Nanobody mutations at the rhodanese domain of tyrosine-protein phosphatase 2

The target was the rhodanese domain of tyrosine-protein phosphatase 2 from the fission yeast Schizosaccharomyces pombe, and the binder was a nanobody (VHH) of 113 residues.

Target sequence: TESVSWIIDLRLHSKYAVSHIKNAINVSLPTALLRRPSFDIGKVFACIKCNVKVSLDEINAIFLYDSSMAGMNRIYDLVQKFRRGGYSKKIYLLSNGFEAFASSHPDAIV

Starting nanobody sequence: DVQLVESGGGLVQPGGSLRLSCAASESNFGYYYYAWYRQGPGEQRELVAVILPGGVTDYADSVKGRFTISRDNAKNMVYLLMSNLRPEDTAVYYCNRESTDPWGQGTQVTVSS

This is the structural model for those sequences.
């Protein structure tokens, strides 16, 4: 099977470096940039040092998370960038944030 | 912990140029985004330019086309090249990592005829 999903961690890199969901990609950006329409999804992913050779069309699902529910505005801003960039498949939100997920699923954390 | 040291400020005439430097004392420099901020007399601190780990940049509208942010990952340096300076660019300029503490002392840029 060739099912590919992305897990995107919107927290500061300093928090990601301490621990994160296994296989998560860190996308740490100023809130002001996330709100700018001209800062599109292509620019978001240009900063990811990633060997992924998969186009956005090949990603079956995207999971987004921040530190807590307080980060939901930032999550919604990123969702809009995916949709404007043509991503039409499912986007899942970890609305309770990293700490709640890590407490419930310690085996999924690195 | 990161230590940020800004330099390169000074007094310059309108239309002039300056290059600001920011030295960051840390490992993993290449994984962080950095930004230049400025704060004029009696004003709030303003984001001027940002550079992401992959080299993507963005600028405040007030400086677009005149300022260029860059980074040297081998030397742990961030730069701001300021051209065609105007009196309204007068401020203390700060380099910062990911909009968090610590902040450096900043470097004063004064544009006056």
């Amino acid at each position: 099977t060739e099912s590919v999903s992305w897990i995107i961690d919107l927290r500061l890199h300093s928090k990601y470096a301490v621990s994160h969901i296994k296989n998560a990609i860190n996308v740490s950006l100023p809130t002001a940039l996330l709100r700018r329409p001209s800062f599109d999804i292509g620019k978001v992913f240009a900063c990811i040092k990633c060997n992924v050779k998969v186009s956005l069309d090949e990603i079956n699902a995207i999971f987004l998370y921040d530190s807590s529910m307080a980060g939901m505005n930032r999550i919604y801003d990123l969702v809009q960038k995916f949709r404007r960039g043509g991503y039409s498949k499912k986007i899942y939100l970890l609305s309770n944030g990293f700490e709640a997920f890590a407490s419930s699923h310690p085996d999924a954390i690195v | 912990d990161v230590q940020l040291v800004e330099s390169g400020g000074g007094l310059v005439q309108p239309g002039g140029s300056l290059r600001l430097s920011c030295a960051a004392s840390e490992s993993n420099f290449g994984y962080y985004y950095y930004a230049w901020y400025r704060q004029g007399p009696g004003e709030q601190r303003e984001l001027v330019a940002v550079i992401l780990p992959g080299g993507v940049t963005d600028y405040a509208d007030s400086v677009k086309g005149r300022f260029t942010i860059s980074r040297d990952n081998a030397k742990n340096m961030v730069y701001l090249l300021m051209s065609n300076l105007r009196p309204e660019d007068t401020a203390v300029y700060y380099c910062n990592r990911e909009s968090t503490d610590p902040w450096g002392q900043g470097t004063q840029v004064t544009v006056s005829s």

Residues were numbered sequentially along each chain, not by an antibody scheme. The target's site spanned helices and loops. It comprised a patch at Leu12, His13 and Ser14, a largely nonpolar stretch from Ser28 to Leu33, the charged Arg36, and a surface formed by Phe39, Lys43, Ala46 and Cys47.

All structures and changes in binding described here were predicted by a computational model, not observed in experiments. Each candidate was made by mutating the best nanobody so far, called the baseline, and was compared with it.

1. The mutation p.Val50Tyr enlarged a CDR2 residue that lay against the target's Leu33. Predicted binding was essentially unchanged, and the starting design remained the baseline. The tyrosine met target Pro30 instead, while the nanobody's Leu52 picked up the contact with Leu33. This rearrangement apparently brought no net benefit.

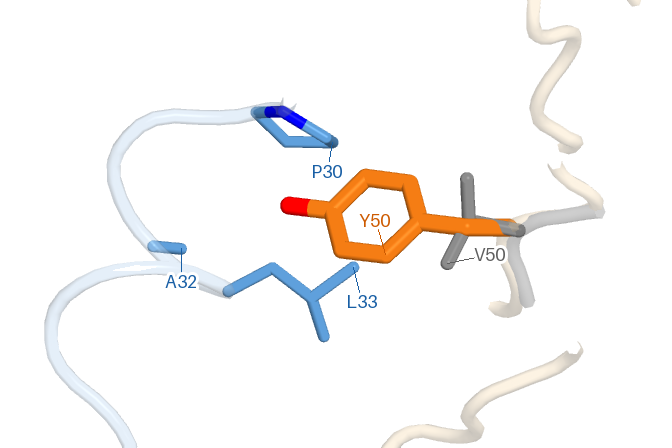
The site of p.Val50Tyr, with the old side chain in gray, the new one in orange, and target residues Pro30, Ala32 and Leu33 in blue. Only one of the repeated predictions is pictured each time, with dashes for its possible hydrogen bonds; the discussion ignores those that don't recur across predictions.

2. In CDR2, p.Leu52Ile altered a side chain nestled among the target's Leu29, Phe39 and Cys47. The candidate was predicted to bind about as well as the baseline and was not kept. Isoleucine reached the same residues, suggesting that in this setting the nonpolar patch accepted either isomer.

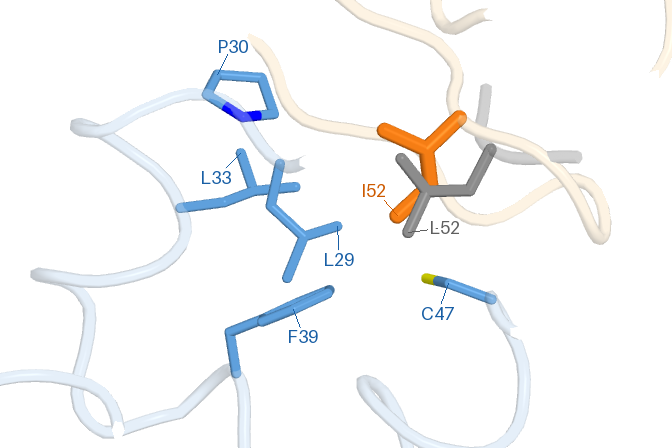
The mutation p.Leu52Ile beside target Leu29, Pro30, Leu33, Phe39 and Cys47.

3. The next candidate carried p.Asp58Leu. The CDR2 aspartate had touched target Leu33 and formed a salt bridge with target Arg36. The mutation was predicted to weaken binding greatly and was discarded. The model could not place this nanobody reliably, so its contacts were unknown. Leucine cannot pair with arginine's positive charge, which made loss of the salt bridge a likely cause.

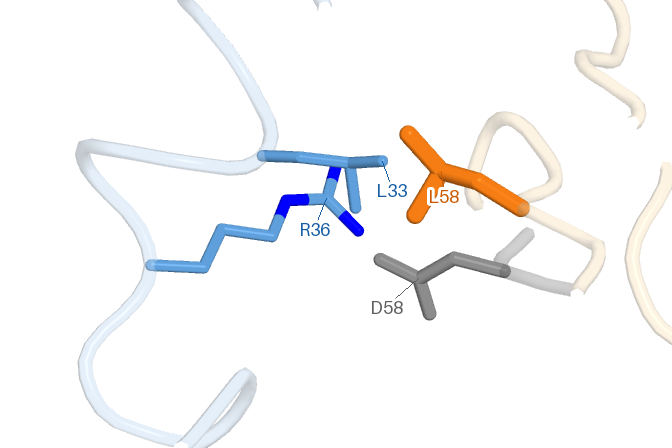
Position 58 in p.Asp58Leu, with target Leu33 and Arg36.

4. The mutation p.Glu98His replaced a CDR3 glutamate that rested on the target's Leu12 and His13 and made hydrogen bonds to the His13 backbone and to Ser28. Predicted binding was much weaker, and the baseline stood. No dependable model of the complex emerged. A compact, mostly neutral imidazole ring probably could not reproduce the bonds made by a carboxylate on a flexible side chain.

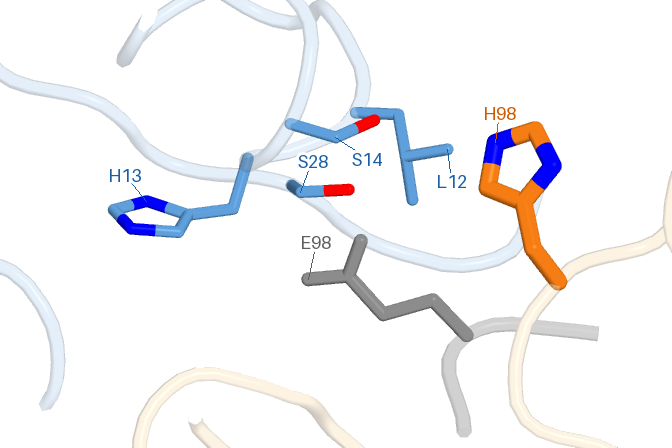
The mutation p.Glu98His near target Leu12, His13, Ser14 and Ser28.

5. The pair p.Tyr33Ser + p.Asp58Glu changed the CDR1 tyrosine covering target Ser28, Leu29 and Pro30, along with the aspartate paired with target Arg36. Together they were predicted to weaken binding severely, and neither was retained. The binding geometry became uncertain. Serine removed a broad aromatic surface, while glutamate kept the negative charge but extended it by a methylene group. Either change, or both, could have been responsible.

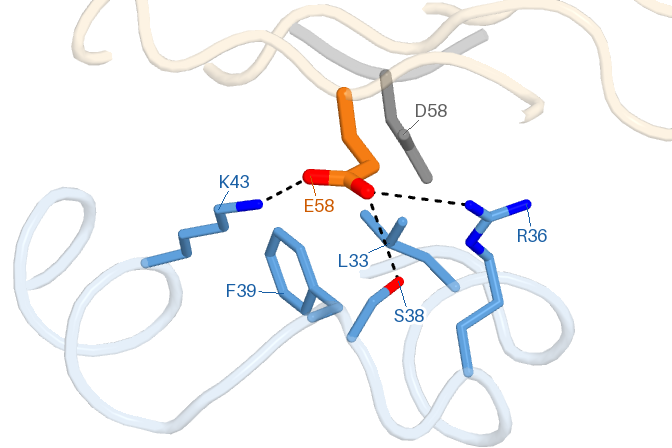
The p.Asp58Glu mutation of this pair, with target Leu33, Arg36, Ser38, Phe39 and Lys43.

6. With p.Pro53Val, the change fell on a CDR2 proline that only grazed the target's Cys47 and Lys49. Predicted binding was stronger, and this candidate became the baseline. Valine settled against Lys49. Nearby, nanobody Leu52 gained contact with target Leu33, and nanobody Val56 with target Cys47. Releasing proline's backbone constraint may have let the loop fit more closely while keeping a small nonpolar side chain in place.

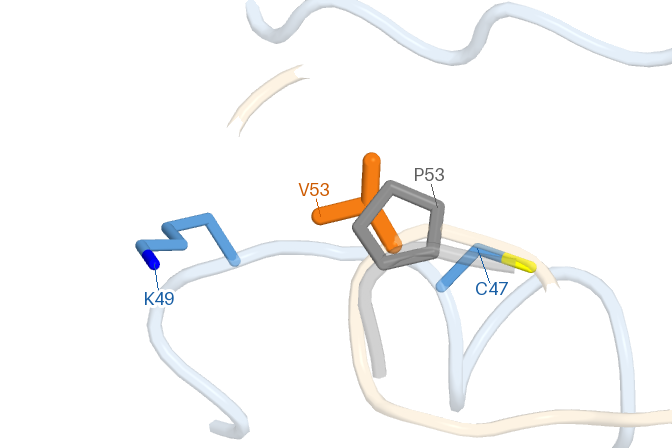
The mutation p.Pro53Val next to target Cys47 and Lys49.

7. The candidate p.Tyr32Ser + p.Tyr59Trp altered a CDR1 ring lying on target His13 and Ser14, and a CDR2 residue whose backbone was hydrogen-bonded to target Arg36. It was predicted to bind more weakly and was set aside. Trp59 preserved the backbone bond, whereas the nanobody's new Ser32 scarcely reached His13. Lost aromatic packing at position 32 was the more evident explanation, although the pair did not isolate it.

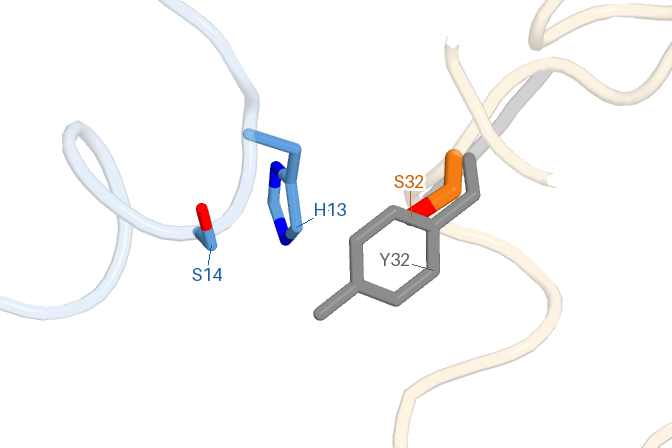
The p.Tyr32Ser mutation, shown with target His13 and Ser14.

8. On its own, p.Tyr59Ser shortened the residue whose backbone bonded to target Arg36. There was little change in predicted binding, so the baseline kept its tyrosine. Serine made only marginal contact with Arg36, and the nanobody's Lys64 came near that similarly charged residue. The result suggested that neither the ring nor the backbone bond at position 59 contributed much.

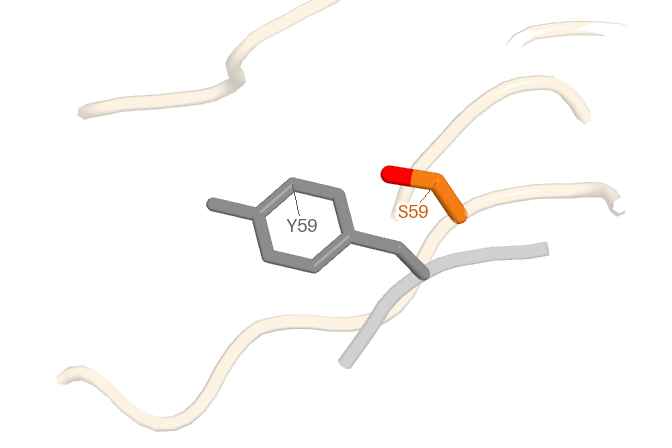
The mutation p.Tyr59Ser, with no target residue close enough to be drawn.

9. In p.Tyr32Phe + p.Val56Glu, a hydroxyl was removed from the ring on target His13 and Ser14, and a charge replaced the valine touching target Lys43, Ala46 and Cys47. The combination was predicted to weaken binding and was not adopted. Phe32 kept the tyrosine's contacts, but Glu56 retained only Lys43, without a salt bridge. A carboxylate probably suited the nonpolar Ala46 and Cys47 surface poorly, though a cost from the missing hydroxyl could not be excluded.

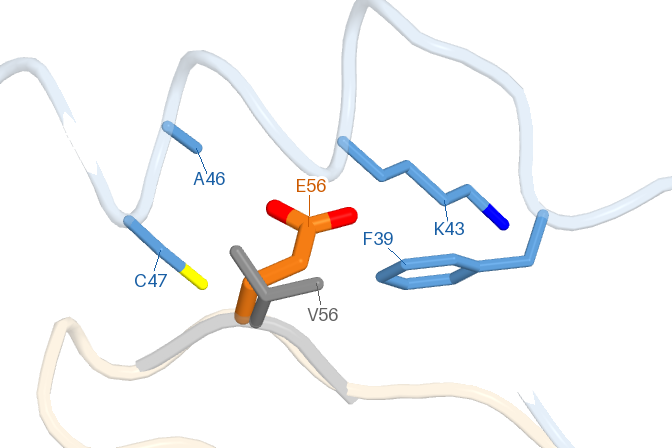
The p.Val56Glu mutation facing target Phe39, Lys43, Ala46 and Cys47.

10. The mutations p.Val53Leu + p.Asp58Gln lengthened the residue against target Lys49 and neutralized the partner of target Arg36. Predicted binding was far weaker, leaving the baseline as it was. The model found no convincing arrangement of the two proteins. Glutamine can form hydrogen bonds but not a salt bridge, so the result was consistent with a need for aspartate at position 58. The larger Leu53 might also have contributed.

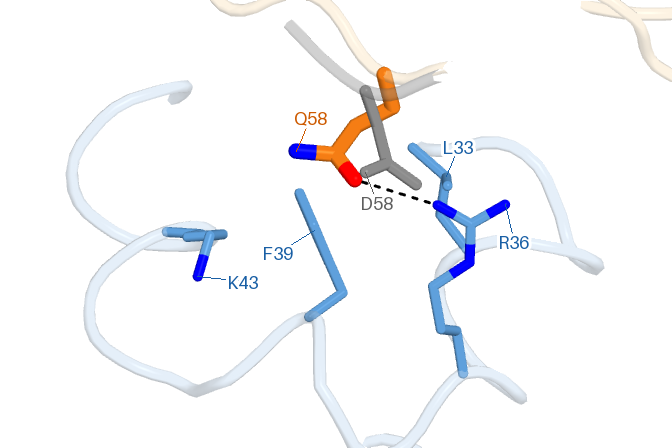
The p.Asp58Gln mutation amid target Leu33, Arg36, Phe39 and Lys43.

11. The mutation p.Val50Tyr, at the valine touching target Leu33, was now made in the nanobody carrying Val53. It was predicted to strengthen binding and was carried forward. Tyrosine covered both Pro30 and Leu33 of the target, while nanobody Leu52 shifted from target Leu29 to Pro30. Only position 53 distinguished this candidate from candidate 1, so Val53 may have allowed the loop to seat the ring across both residues. A mutation's predicted value could thus depend on its neighbors.

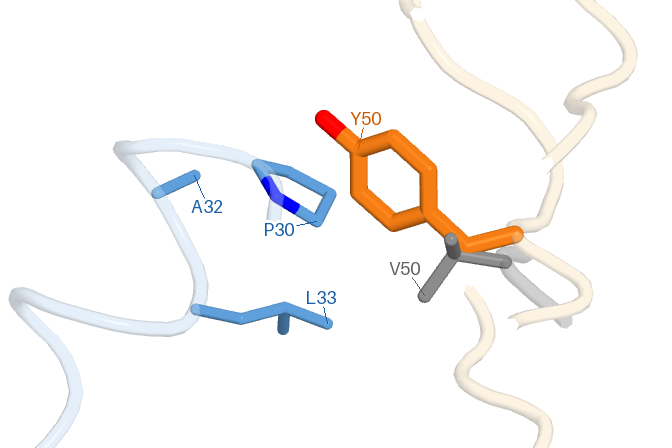
The mutation p.Val50Tyr in the Val53 background, with target Pro30, Ala32 and Leu33.

12. Next, p.Val53Ala trimmed a side chain that in the current baseline contacted target Cys47 and Lys49. Predicted binding was weaker, and valine was retained. Alanine only brushed those residues, and the nanobody's Glu98 also lost its packing against target His13. A lone methyl group seemed too small to fill the space at position 53.

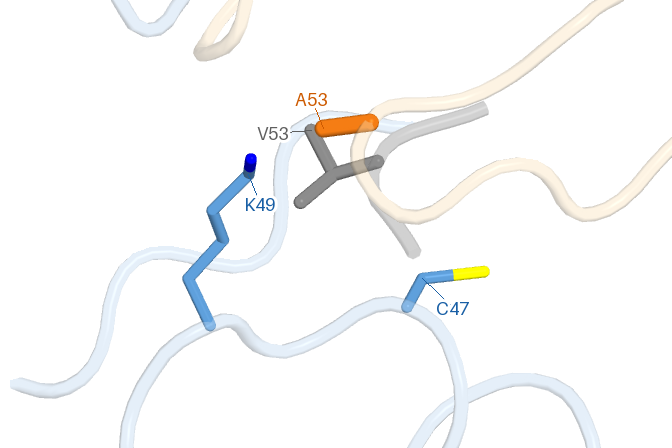
The mutation p.Val53Ala beside target Cys47 and Lys49.

13. The candidate p.Tyr31Leu + p.Tyr50Val replaced a CDR1 ring touching target His13 and Lys49, and the ring spanning target Pro30 and Leu33. These mutations were predicted to weaken binding and were dropped. Leu31 kept only His13, and Val50 only Leu33. Nanobody Leu52 regained target Leu29, and nanobody Lys64 approached the positive Arg36. Undoing the gain of candidate 11 plausibly explained the decline, leaving the effect of Leu31 unresolved.

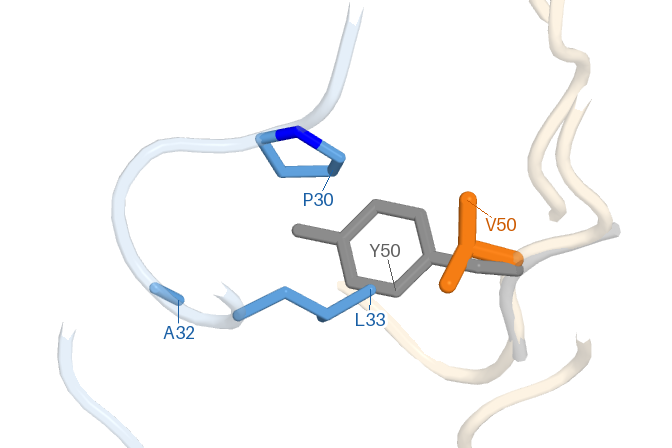
The p.Tyr50Val mutation, with target Pro30, Ala32 and Leu33.

14. The pair p.Tyr31Asn + p.Thr100Glu changed the tyrosine on target His13 and Lys49, and a CDR3 threonine at the fringe of target Leu12. Predicted binding was stronger, and both mutations entered the baseline. Asn31 still touched His13, although nanobody Glu98 no longer packed against it. Glu100 lay along Leu12 and formed a hydrogen bond with target Ser14. Glutamate's longer reach and polar tip offered a reasonable explanation, but neither mutation was tested alone.

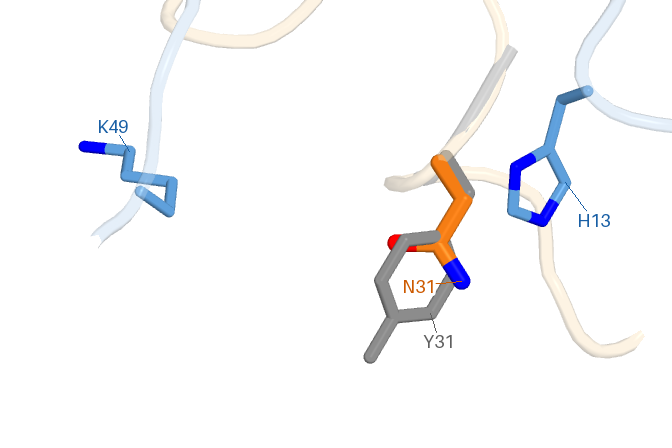
The p.Tyr31Asn mutation near target His13 and Lys49.

15. In p.Tyr32Phe + p.Leu52Ile, the residues changed were the ring on target His13 and Ser14 and the leucine now contacting target Pro30, Leu33, Phe39 and Cys47. The candidate was predicted to bind much more weakly and was rejected. Phe32 preserved its contacts and nanobody Tyr59 regained its backbone bond to target Arg36, but Ile52 reached only Leu29 and Cys47. Although tolerated in candidate 2, isoleucine's branching near the backbone may have fitted the remodeled loop poorly. The lost hydroxyl at position 32 remained another possible cause.

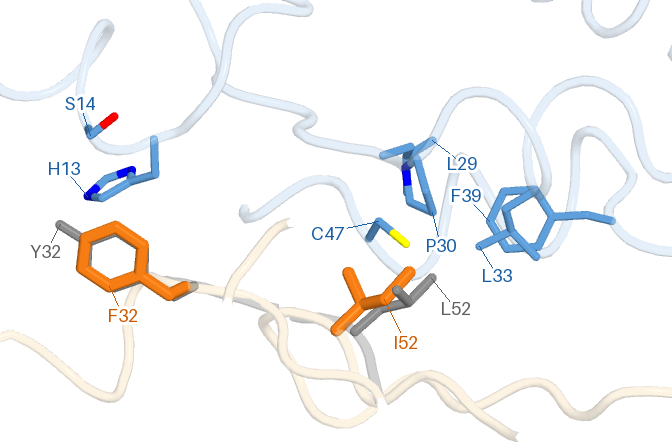
The mutations p.Tyr32Phe + p.Leu52Ile, with target His13, Ser14, Leu29, Pro30, Leu33, Phe39 and Cys47.

16. The mutations p.Tyr50Ile + p.Gly54Tyr replaced the ring over target Pro30 and Leu33 and a CDR2 glycine that hardly reached target Ala46. Predicted binding fell sharply, and the baseline was unchanged. Ile50 touched the same residues as before, and Tyr54 added contacts with target Cys47, Ile48 and Lys49. Nanobody Leu52 moved from target Pro30 to Leu29. These contacts did not account for so large a loss. Strain from replacing a flexible glycine, or the smaller surface at position 50, might have done so.

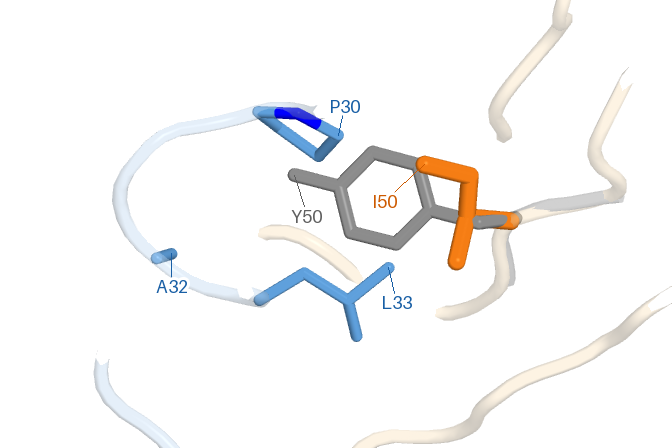
The p.Tyr50Ile mutation against target Pro30, Ala32 and Leu33.

17. The mutation p.Val53Phe put an aromatic ring in place of a valine that, in this baseline, only skimmed target Ala46 and Cys47. It was predicted to weaken binding markedly and was not kept. Phenylalanine rested on Cys47, and the nanobody's Asn28 gained a hydrogen bond to target His13, so the contacts gave no clear reason. Taken with the results for proline and alanine, this suggested a position that preferred a side chain of about valine's size.

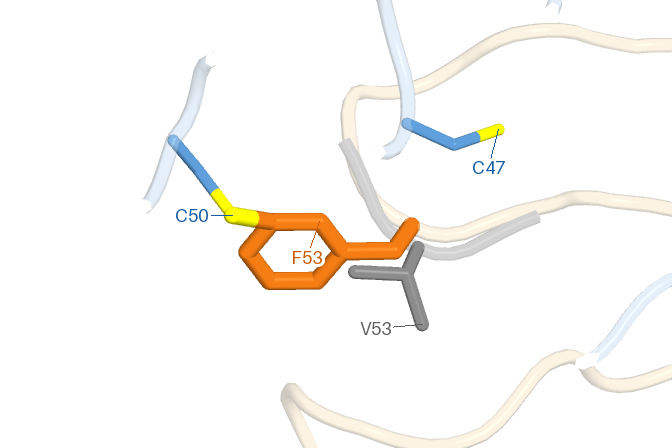
The mutation p.Val53Phe beside target Cys47 and Cys50.

18. The candidate p.Tyr33Ser + p.Arg97Tyr changed the tyrosine on target Ser28, Leu29 and Pro30, and a CDR3 arginine in slight contact with target Ser14. Predicted binding was far weaker, and neither mutation was kept. As in candidate 5, the complex could not be modeled with confidence. Both candidates contained Ser33, which pointed to a need for the ring, although each carried a second mutation.

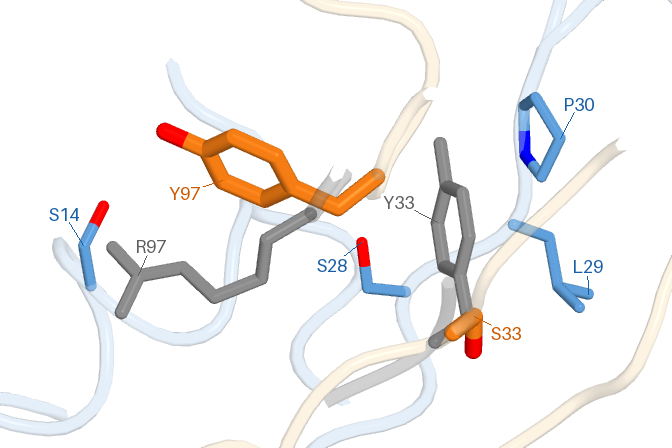
The mutations p.Tyr33Ser + p.Arg97Tyr, with target Ser14, Ser28, Leu29 and Pro30.

The best design overall was candidate 14, which differed from the start by p.Tyr31Asn + p.Val50Tyr + p.Pro53Val + p.Thr100Glu. Its predicted binding was much stronger than that of the starting nanobody, and its interface was modeled with confidence.

Final nanobody sequence: DVQLVESGGGLVQPGGSLRLSCAASESNFGNYYYAWYRQGPGEQRELVAYILVGGVTDYADSVKGRFTISRDNAKNMVYLLMSNLRPEDTAVYYCNRESEDPWGQGTQVTVSS

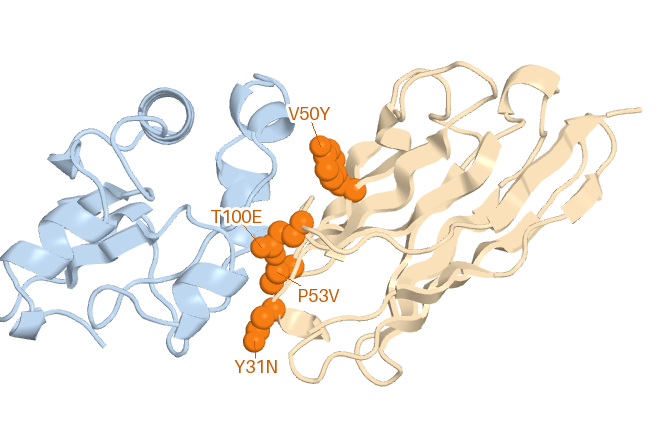
The whole final complex, with the target in pale blue, the nanobody in pale orange, and the side chains that differ from the start as orange spheres.

For this target, the predictions favored a nonpolar center flanked by well-placed acidic groups. Nanobody Asp58 paired with target Arg36, and nanobody Glu98 bonded to the target's Ser28 and His13 backbone. In the center, the preferred nanobody residues were tyrosine at 33 over target Ser28 to Pro30, tyrosine at 50 over Pro30 and Leu33, leucine at 52 among Pro30, Leu33, Phe39 and Cys47, and valine at 56 against Phe39, Ala46 and Cys47. Valine at 53 made little direct contact in the final model but appeared to prepare the loop for Tyr50. At the target's Leu12 to Ser14 patch, the predictions favored nanobody Tyr32 and, as a pair, Asn31 and Glu100. The side chain at position 59 seemed to matter little.

The predictions argued most directly against leucine at nanobody position 58, histidine at 98, and either alanine or phenylalanine at 53. Evidence from paired mutations also counseled against other replacements of Asp58, shrinking Tyr32 or Tyr33, charging position 56, adding bulk at Gly54, or using isoleucine at 52 once Tyr50 and Val53 were in place.